# Mutating a minibinder against ferredoxin

The target was ferredoxin from Bacillota.

Target sequence: MILYFSGTGNSRYVANRISERTNQALLCLNDRIKAEDFSNITTGENVVLVTPTYAWRIPTVVSDFLKKVKLVGAEKIWFVMTCGGEIGNSAKYNSALAGEKNLQYMGTAQIVMPENYIALFGVPEKDEARKIVANAENDIVKMLDCIADGKGLATPRNNLYDKFMSSVVNPIFYPLCVKDKAFYVSDKCIGCGKCVSLCPLNNIKLENNKPVWNGNCTHCMACISYCPTEAIEYGKKSAKKPRYTFEGI

Starting binder sequence: QLREEMIILMLMMLAYLKYRGLDKLLEKLKKKMEEFMDDDDVSLEEMLEVMKDFLEMIEEEDGGSDEYAREALDMIKRHFNELEKRVKKQ

A model of the two together, with the target as the first chain:
């Protein structure tokens, strides 16, 4: 079974590629997390977890969810991480999570995809985003072949930078950087509620037909990126910048 | 992008300051990061000078007293030097 969490479609796309190659069923963890549904997941022997990279690890909302649920029938787990740059030393923490769940750790693959973190970084225009996705094809195919053959995944190099980012920077990133106070909506808002339905943490409510953020954000960028009128902004940094979703390229 | 590399450098230094318990420097650098993030008029060159001053203050106050702290600070300095070279070529 393929479990995935996706903010802006990169991990969803990669999860779909794995499902097509292996004929394994997909399960969207965004829906489970949003519903607070910790009921057992019957997976079969082979589990593939596909996530974005948040602060040089898998998202804490995903790791916390997996610690609470039972993966019935699971024996082996592969980790596939999408990122704008690098996954750091994520493999160490993924191996530990697999051990906690009594699963054989089958490795962690890095798939570089278009940057989506508009709140802190720039995002590419559509043409550059398409080029980045095309350049990811070789790494995707290598990952697909390893999983289909039941082989371990190769993990990128692990230097001091990678260790520092995943161990020292990660725990401080959330309290320092992952804030929703800078989100606001412009007059372009049509009150459609798409942002409310997309938020994996139920952090957005409509008040007077406009979204309000309630202090429990994970910076998945789904609300700002999928807004049909581009009405959602984050401080001064998102103005006049492109939004990125995989489906929009 | 050089701007994204500057943000990463600032995060690395904030994390180092937190790890070392250098709370006064941590709050000062956090404020500078917020100014850089909010104000497009702060140039990369201006922010490099700010980061250089913080590196000097960290060395005077902390000095990398244990092996991991020294290695981490040396790594942060190498990242700064690489970014500085690239900004000056721009």
């Amino acid at each position: 079974m393929i479990l995935y969490f996706s903010g802006t479609g990169n991990s969803r796309y990669v999860a779909n590629r794995i499902s097509e190659r292996t004929n394994q069923a997909l399960l969207c963890l965004n829906d489970r997390i949003k519903a607070e549904d910790f009921s057992n997941i019957t997976t079969g022997e082979n589990v593939v977890l596909v996530t974005p990279t948040y602060a040089w690890r898998i998202p804490t909302v995903v790791s916390d969810f997996l610690k609470k649920v039972k993966l019935v029938g699971a024996e082996k787990i592969w980790f596939v991480m999408t990122c704008g740059g690098e996954i750091g030393n994520s493999a160490k923490y993924n191996s530990a999570l697999a051990g906690e769940k009594n699963l054989q750790y089958m490795g962690t693959a890095q798939i570089v995809m278009p940057e989506n973190y508009i709140a802190l970084f720039g995002v590419p225009e559509k043409d550059e985003a398409r080029k980045i996705v095309a350049n990811a094809e070789n790494d995707i195919v290598k990952m697909l072949d390893c999983i289909a053959d039941g082989k371990g995944l190769a993990t990128p190099r692990n230097n001091l930078y990678d260790k520092f980012m995943s161990s020292v920077v990660n725990p401080i990133f959330y309290p320092l950087c992952v804030k929703d106070k800078a989100f606001y909506v412009s007059d372009k808002c049509i009150g459609c509620g798409k942002c409310v339905s997309l938020c994996p943490l139920n952090n957005i409510k409509l008040e007077n037909n406009k979204p309000v953020w309630n202090g429990n954000c994970t910076h998945c960028m789904a609300c700002i990126s999928y807004c049909p009128t581009e009405a959602i902004e984050y401080g001064k940094k998102s103005a006049k910048k492109p939004r990125y979703t995989f489906e929009g390229i | 992008q050089l701007r994204e590399e500057m943000i990463i450098l600032m995060l690395m230094m904030l994390a180092y300051l937190k790890y070392r318990g250098l709370d006064k420097l941590l709050e000062k650098l956090k404020k500078k990061m917020e100014e850089f993030m909010d104000d497009d008029d702060v140039s990369l060159e201006e922010m490099l000078e700010v980061m250089k001053d913080f590196l000097e203050m960290i060395e005077e106050e902390d000095g990398g007293s244990d092996e991991y702290a020294r290695e981490a600070l040396d790594m942060i300095k190498r990242h700064f030097n690489e970014l500085e070279k690239r900004v000056k070529k721009q």

All structures were computer models, and all effects on binding were predicted from them rather than measured.

## Step 1: M37I

M37I left predicted binding about the same, so the starting design remained the template, the best design so far. On binder helix 2, methionine had packed against target L120 and K237, whereas isoleucine only grazed these and C177. Close packing here therefore seemed dispensable.

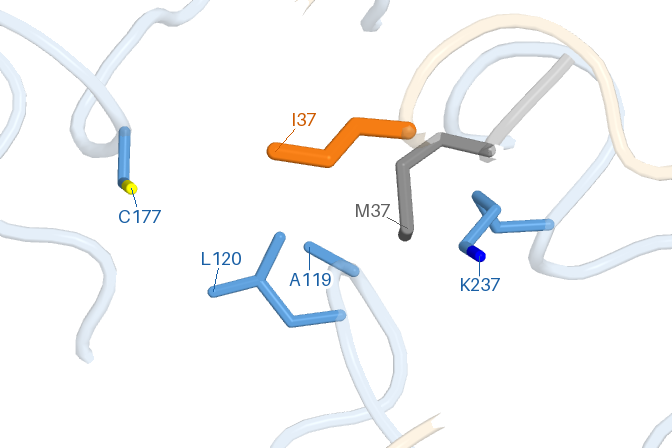
M37I near target A119, L120, C177 and K237, with the old side chain gray, the new one orange and target residues blue. Each close-up shows one of several predicted models, with close polar atoms joined by dashes; only those that persist from model to model count as bonds in the text.

## Step 2: Y16I

Y16I was predicted to weaken binding greatly and was discarded. The helix 1 tyrosine had only brushed target F164, yet with isoleucine the binder could not be placed reliably. So light a contact does not explain the loss; the ring may have supported the binder's own fold.

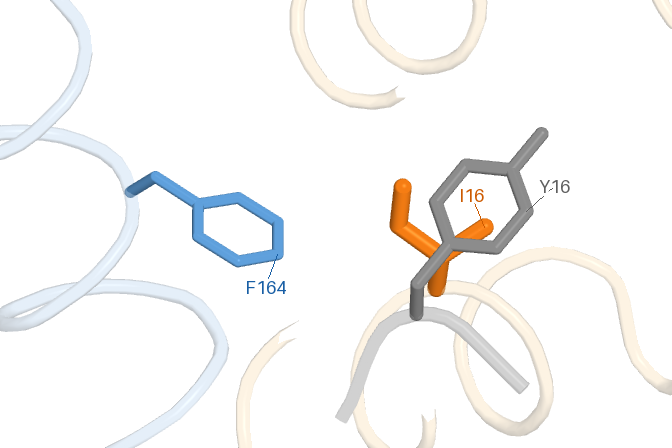
Y16I beside target F164.

## Step 3: D38I/M75L

D38I/M75L underperformed the template in silico and was dropped. On helix 4, leucine kept methionine's packing against target L160, Y161 and F164. On helix 2, D38 had skimmed target K236, and isoleucine skimmed both K236 and K237. Binder L14 even gained packing on target L176, and binder E34 a salt bridge to target K179. Removing a negative charge near lysines may have hurt, but neither mutation was tested alone.

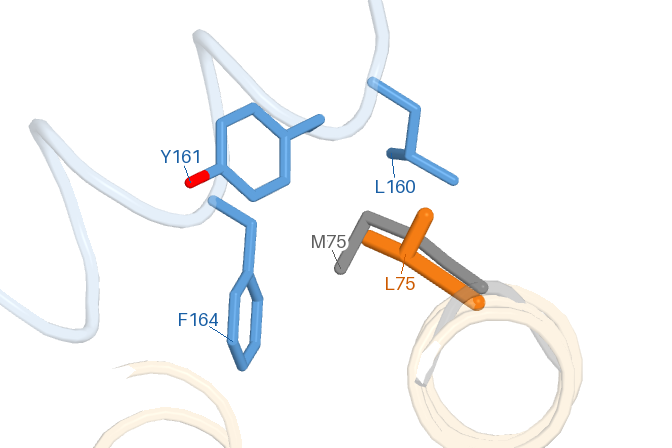
M75L with target L160, Y161 and F164.

## Step 4: M12Y/Y68L

Predicted affinity was far lower with M12Y/Y68L, and the template stood. Binder M12 had nestled against target Y161, F164 and M165, and binder Y68 against V168; the variant had no dependable binding arrangement. A rigid ring may fit poorly where flexible methionine lay, although shortening residue 68 could also have contributed.

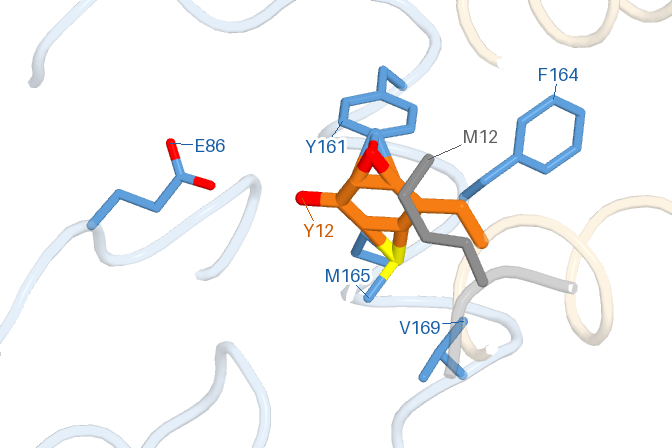
M12Y with target E86, Y161, F164, M165 and V169.

## Step 5: E4M

E4M was predicted to destabilize the complex and was not kept. The helix 1 glutamate had packed against target F121 and hydrogen-bonded to the backbone of G122. Methionine preserved the packing but lost the bond. Although binder I8 gained contact with target W56, this apparently could not replace the polar anchor.

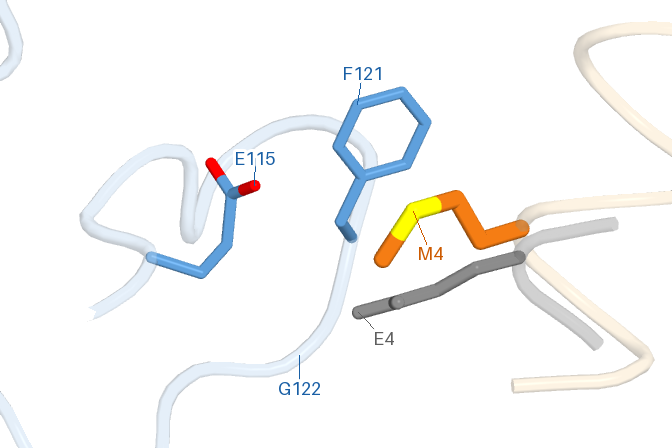
E4M near target E115, F121 and G122.

## Step 6: L14D/A15R

With L14D/A15R, predicted binding was much weaker, and the pair was rejected. On helix 1, L14 had lightly touched target I172 and L176, while A15 sat against F164, V168, V169 and I172. No trustworthy model of the new interface emerged. Burying charges against a hydrophobic surface is costly, and arginine probably also lacked room.

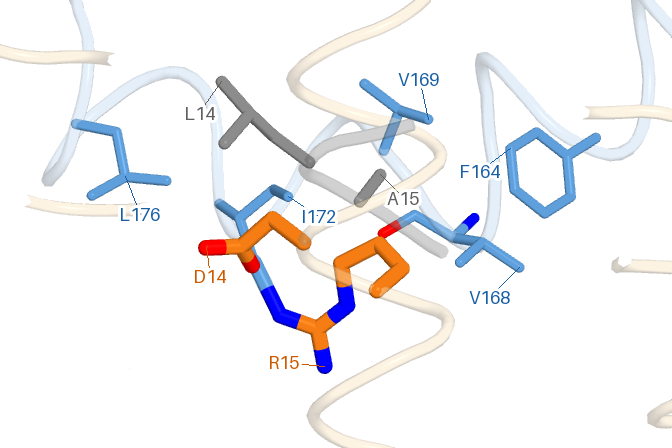
L14D and A15R with target F164, V168, V169, I172 and L176.

## Step 7: I8V

I8V made little difference to predicted affinity, leaving the template unchanged. Both side chains on helix 1 made only glancing contact with target Y161 and M165, while binder L14 gained packing against target L176. Isoleucine's extra carbon appeared to contribute little.

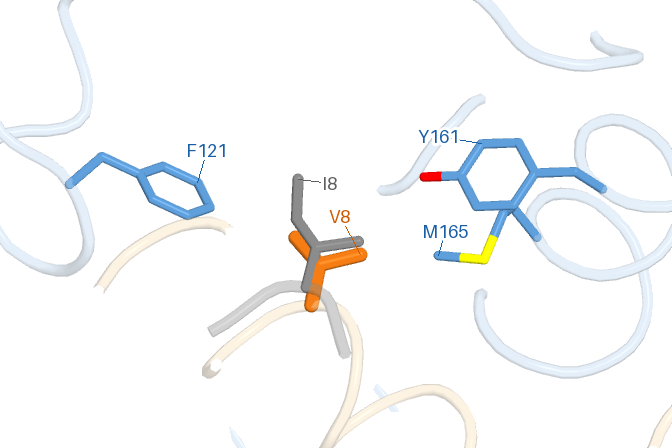
I8V near target F121, Y161 and M165.

## Step 8: I7Y/D38E

I7Y/D38E roughly matched the template in silico and was not adopted. On helix 1, residue 7 exchanged packing against target F121 for a hydrogen bond to K237, and binder R3 no longer lay near that like-charged lysine. Residue 38 stayed acidic and at the fringe of target K236. The polar gains may have offset the lost packing.

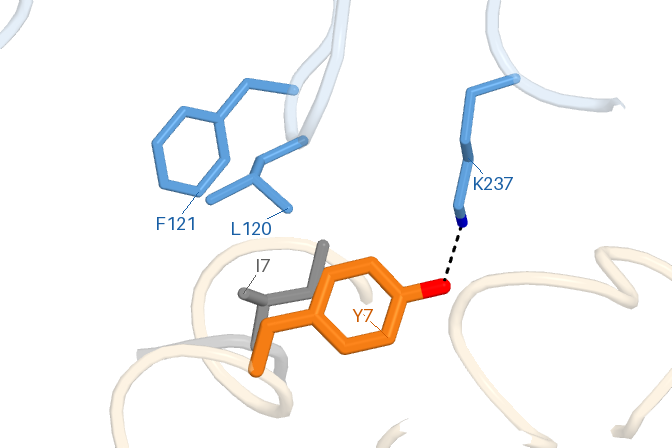
I7Y with target L120, F121 and K237.

## Step 9: M75Y

M75Y was predicted to destabilize the complex severely and was set aside. Methionine had reached from helix 4 to target L160, Y161 and F164, but tyrosine left the binder's placement uncertain. This patch probably could not accommodate a broad ring with a polar tip, whereas leucine had preserved the contacts in step 3.

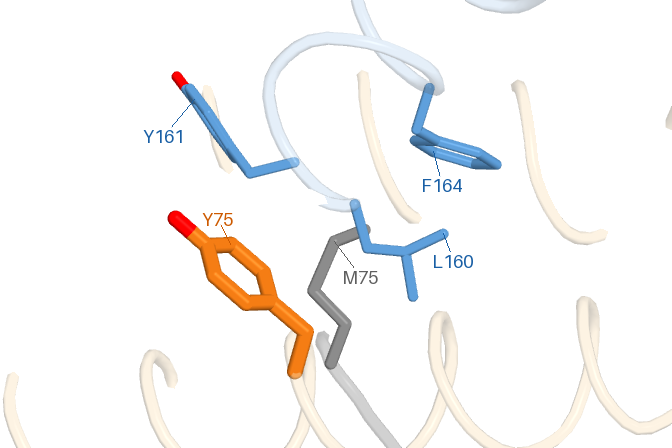
M75Y with target L160, Y161 and F164.

## Step 10: M37L/Y68I

Predicted affinity was lower for M37L/Y68I, so neither mutation was retained. L37 only brushed target L120 and K237, and I68 lost tyrosine's contact with V168. Binder E4 also lost its bond to target G122, and binder A72 its packing on F164. Since looser contact at position 37 was tolerated in step 1, position 68 was the likelier cause, though this pair could not establish that.

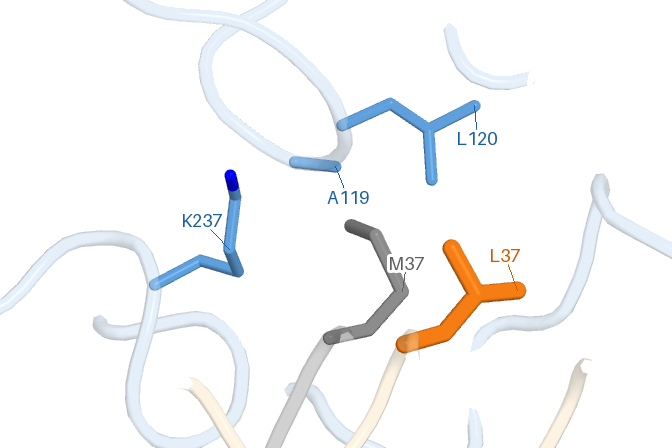
M37L near target A119, L120 and K237.

## Step 11: M12L/Y68A

M12L/Y68A underperformed by a wide margin in silico and was discarded. Binder M12 had contacted target Y161, F164 and M165, and binder Y68 had contacted V168; the new contacts could not be modelled with confidence. Leucine is hydrophobic but branched, so it may not reproduce methionine's fit. As in step 4, the accompanying loss of Y68 obscured the cause.

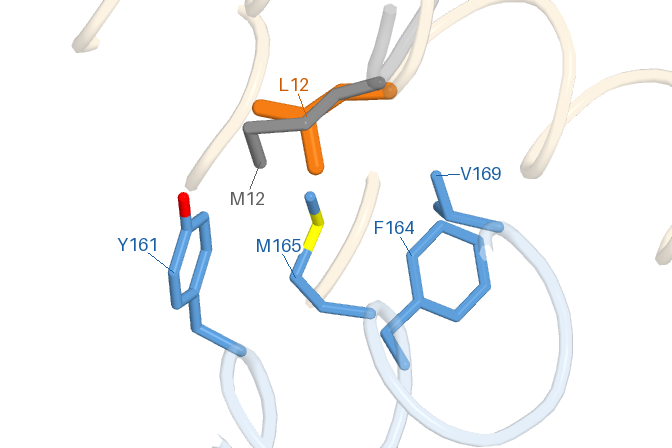
M12L with target Y161, F164, M165 and V169.

## Step 12: Y68V

Y68V was predicted to weaken binding, and the template stayed. Tyrosine on helix 4 had rested against target V168, whereas valine made no lasting target contact. A new salt bridge between binder E34 and target K179 did not compensate. This single mutation suggested that position 68 needed tyrosine's reach, consistent with the earlier variants carrying leucine, isoleucine or alanine.

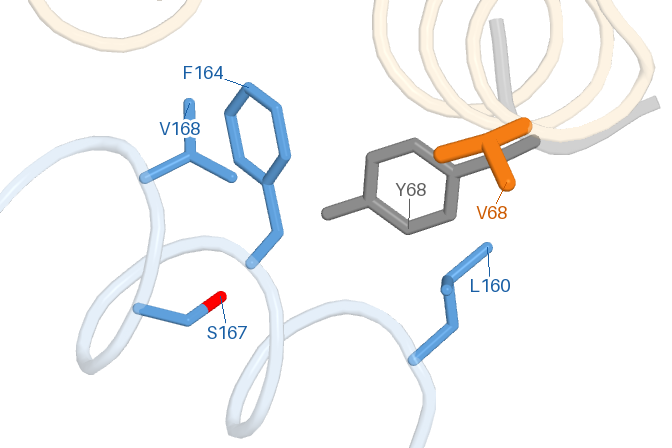
Y68V with target L160, F164, S167 and V168.

## Step 13: F36Y/H79R

F36Y/H79R outperformed the template in silico and replaced it. Neither original residue had consistently touched the target. Now Y36 on helix 2 grazed target K237, and R79 on helix 4 packed against target Y161. Arginine's long chain and flat, charged tip suit an aromatic ring, making that contact a plausible contributor, although the mutations were not separated.

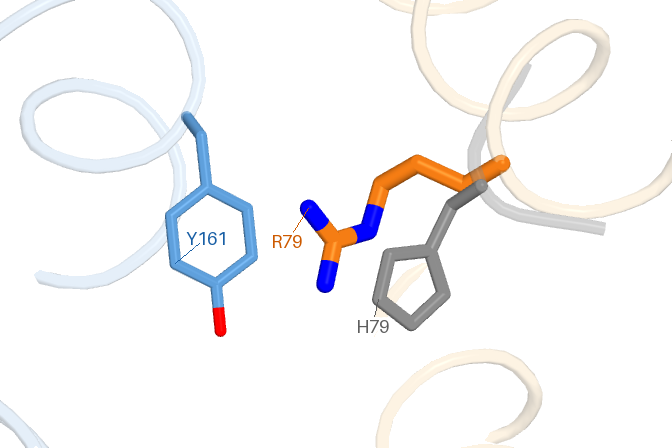
H79R beside target Y161.

## Step 14: D40Q/E71F

Predicted binding was far weaker with D40Q/E71F, and the pair was dropped. In a binder loop, D40 had formed a salt bridge with target K237; glutamine merely packed against K236 and K237. On helix 4, phenylalanine turned a marginal contact with target L160 into packing, and binder L11 gained contact with target C177. The lost charge pair may have outweighed these additions, though E71F could have carried its own cost.

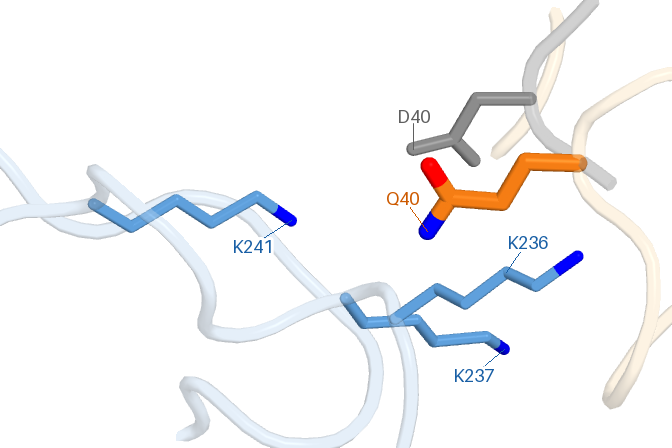
D40Q near target K236, K237 and K241.

## Step 15: E4D

E4D was predicted to strengthen binding and joined F36Y/H79R in the template. Aspartate kept both the packing against target F121 and the hydrogen bond to the G122 backbone. Binder I7 gained packing on target L120 and F121, and binder D40 on K237. The shorter acid may have let helix 1 settle closer while preserving the bond that methionine had lost.

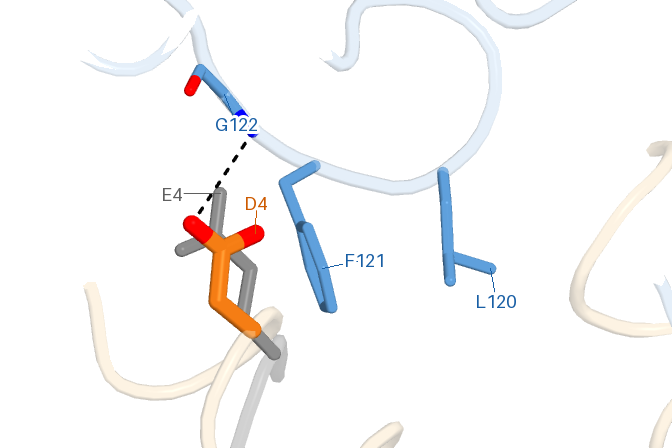
E4D with target L120, F121 and G122.

## Step 16: A15Y

A15Y gave much lower predicted affinity and was rejected. Alanine had fitted against target F164, V168, V169 and I172, but tyrosine yielded no reliable bound structure. Together with the arginine in step 6, this suggested that helix 1 lay too close to the target here for a large side chain.

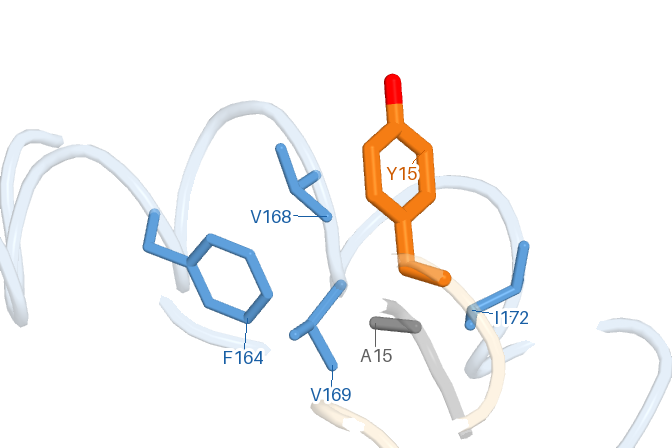
A15Y with target F164, V168, V169 and I172.

## Step 17: M33F/A72V

M33F/A72V was predicted to stabilize the complex, and both mutations entered the template. On helix 2, methionine had scarcely reached target L176 and C177, whereas phenylalanine packed against both. On helix 4, valine maintained alanine's contact with target F164. Either larger side chain could have covered the hydrophobic surface more fully, and their shares remained unknown.

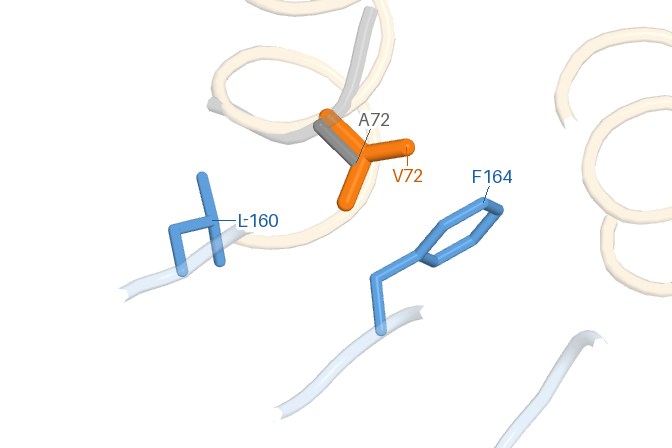
A72V with target L160 and F164.

## Step 18: I7Y/L48M

I7Y/L48M left predicted affinity essentially level and was not carried forward. Residue 7 kept its contact with target L120 but again traded F121 packing for a hydrogen bond to K237, apparently an even exchange. On helix 3, neither leucine nor methionine at position 48 steadily engaged the target.

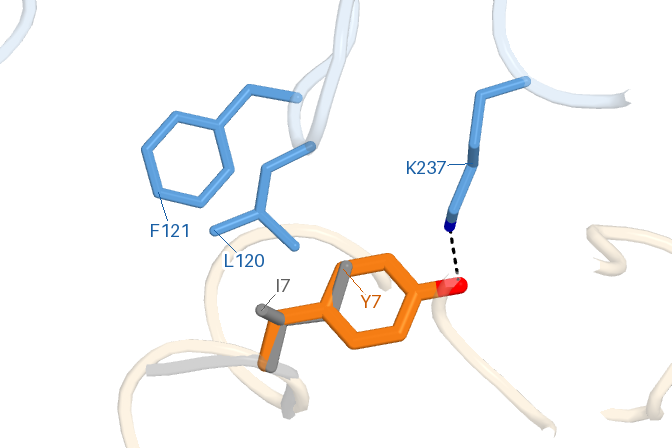
I7Y near target L120, F121 and K237.

## The resulting design

The best design came from step 17 and carried E4D/M33F/F36Y/A72V/H79R. Its predicted binding was far stronger than that of the starting binder, and its interface was modelled with confidence.

Final binder sequence: QLRDEMIILMLMMLAYLKYRGLDKLLEKLKKKFEEYMDDDDVSLEEMLEVMKDFLEMIEEEDGGSDEYAREVLDMIKRRFNELEKRVKKQ

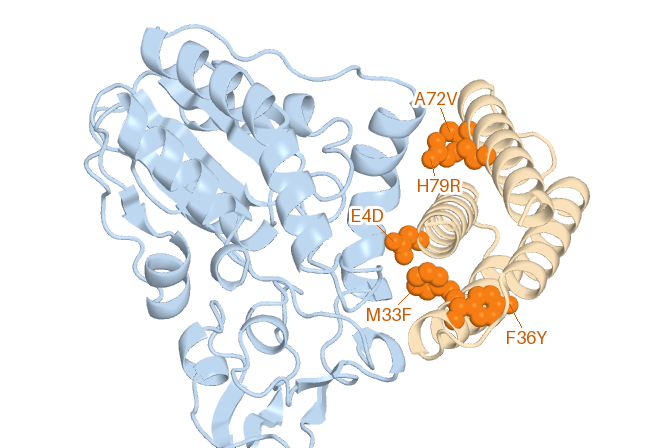
The final complex, with the target pale blue, the binder pale orange and side chains that differ from the start as orange spheres.

## What this target wants from a binder

The predictions favored a closely fitted hydrophobic face against the target's helical surface from L160 to C177. Binder L11, M12 and A15 supplied much of it from helix 1, joined by F33 on helix 2 and Y68, V72 and M75 on helix 4. The preferred design kept a small residue at 15, flexible methionines at 12 and 75, and tyrosines at 16 and 68, the latter finally resting on target L160. F33/V72 and Y36/R79 were favored as pairs, with R79 lying against target Y161.

Around this face, the models favored acidic side chains: binder D4 bonded to the target's G122 backbone, D40 paired with target K237 and K241, and E34 with target K179. Binder positions 7, 8 and 37 tolerated some variation.

The predictions argued against bulky rings at 15 or 75, smaller aliphatic residues at 16 or 68, and losing the hydrogen bond at 4. Less directly, paired mutations cautioned against replacing M12, placing charges at 14 and 15, or removing the acids at 38 and 40 beside the target's lysines.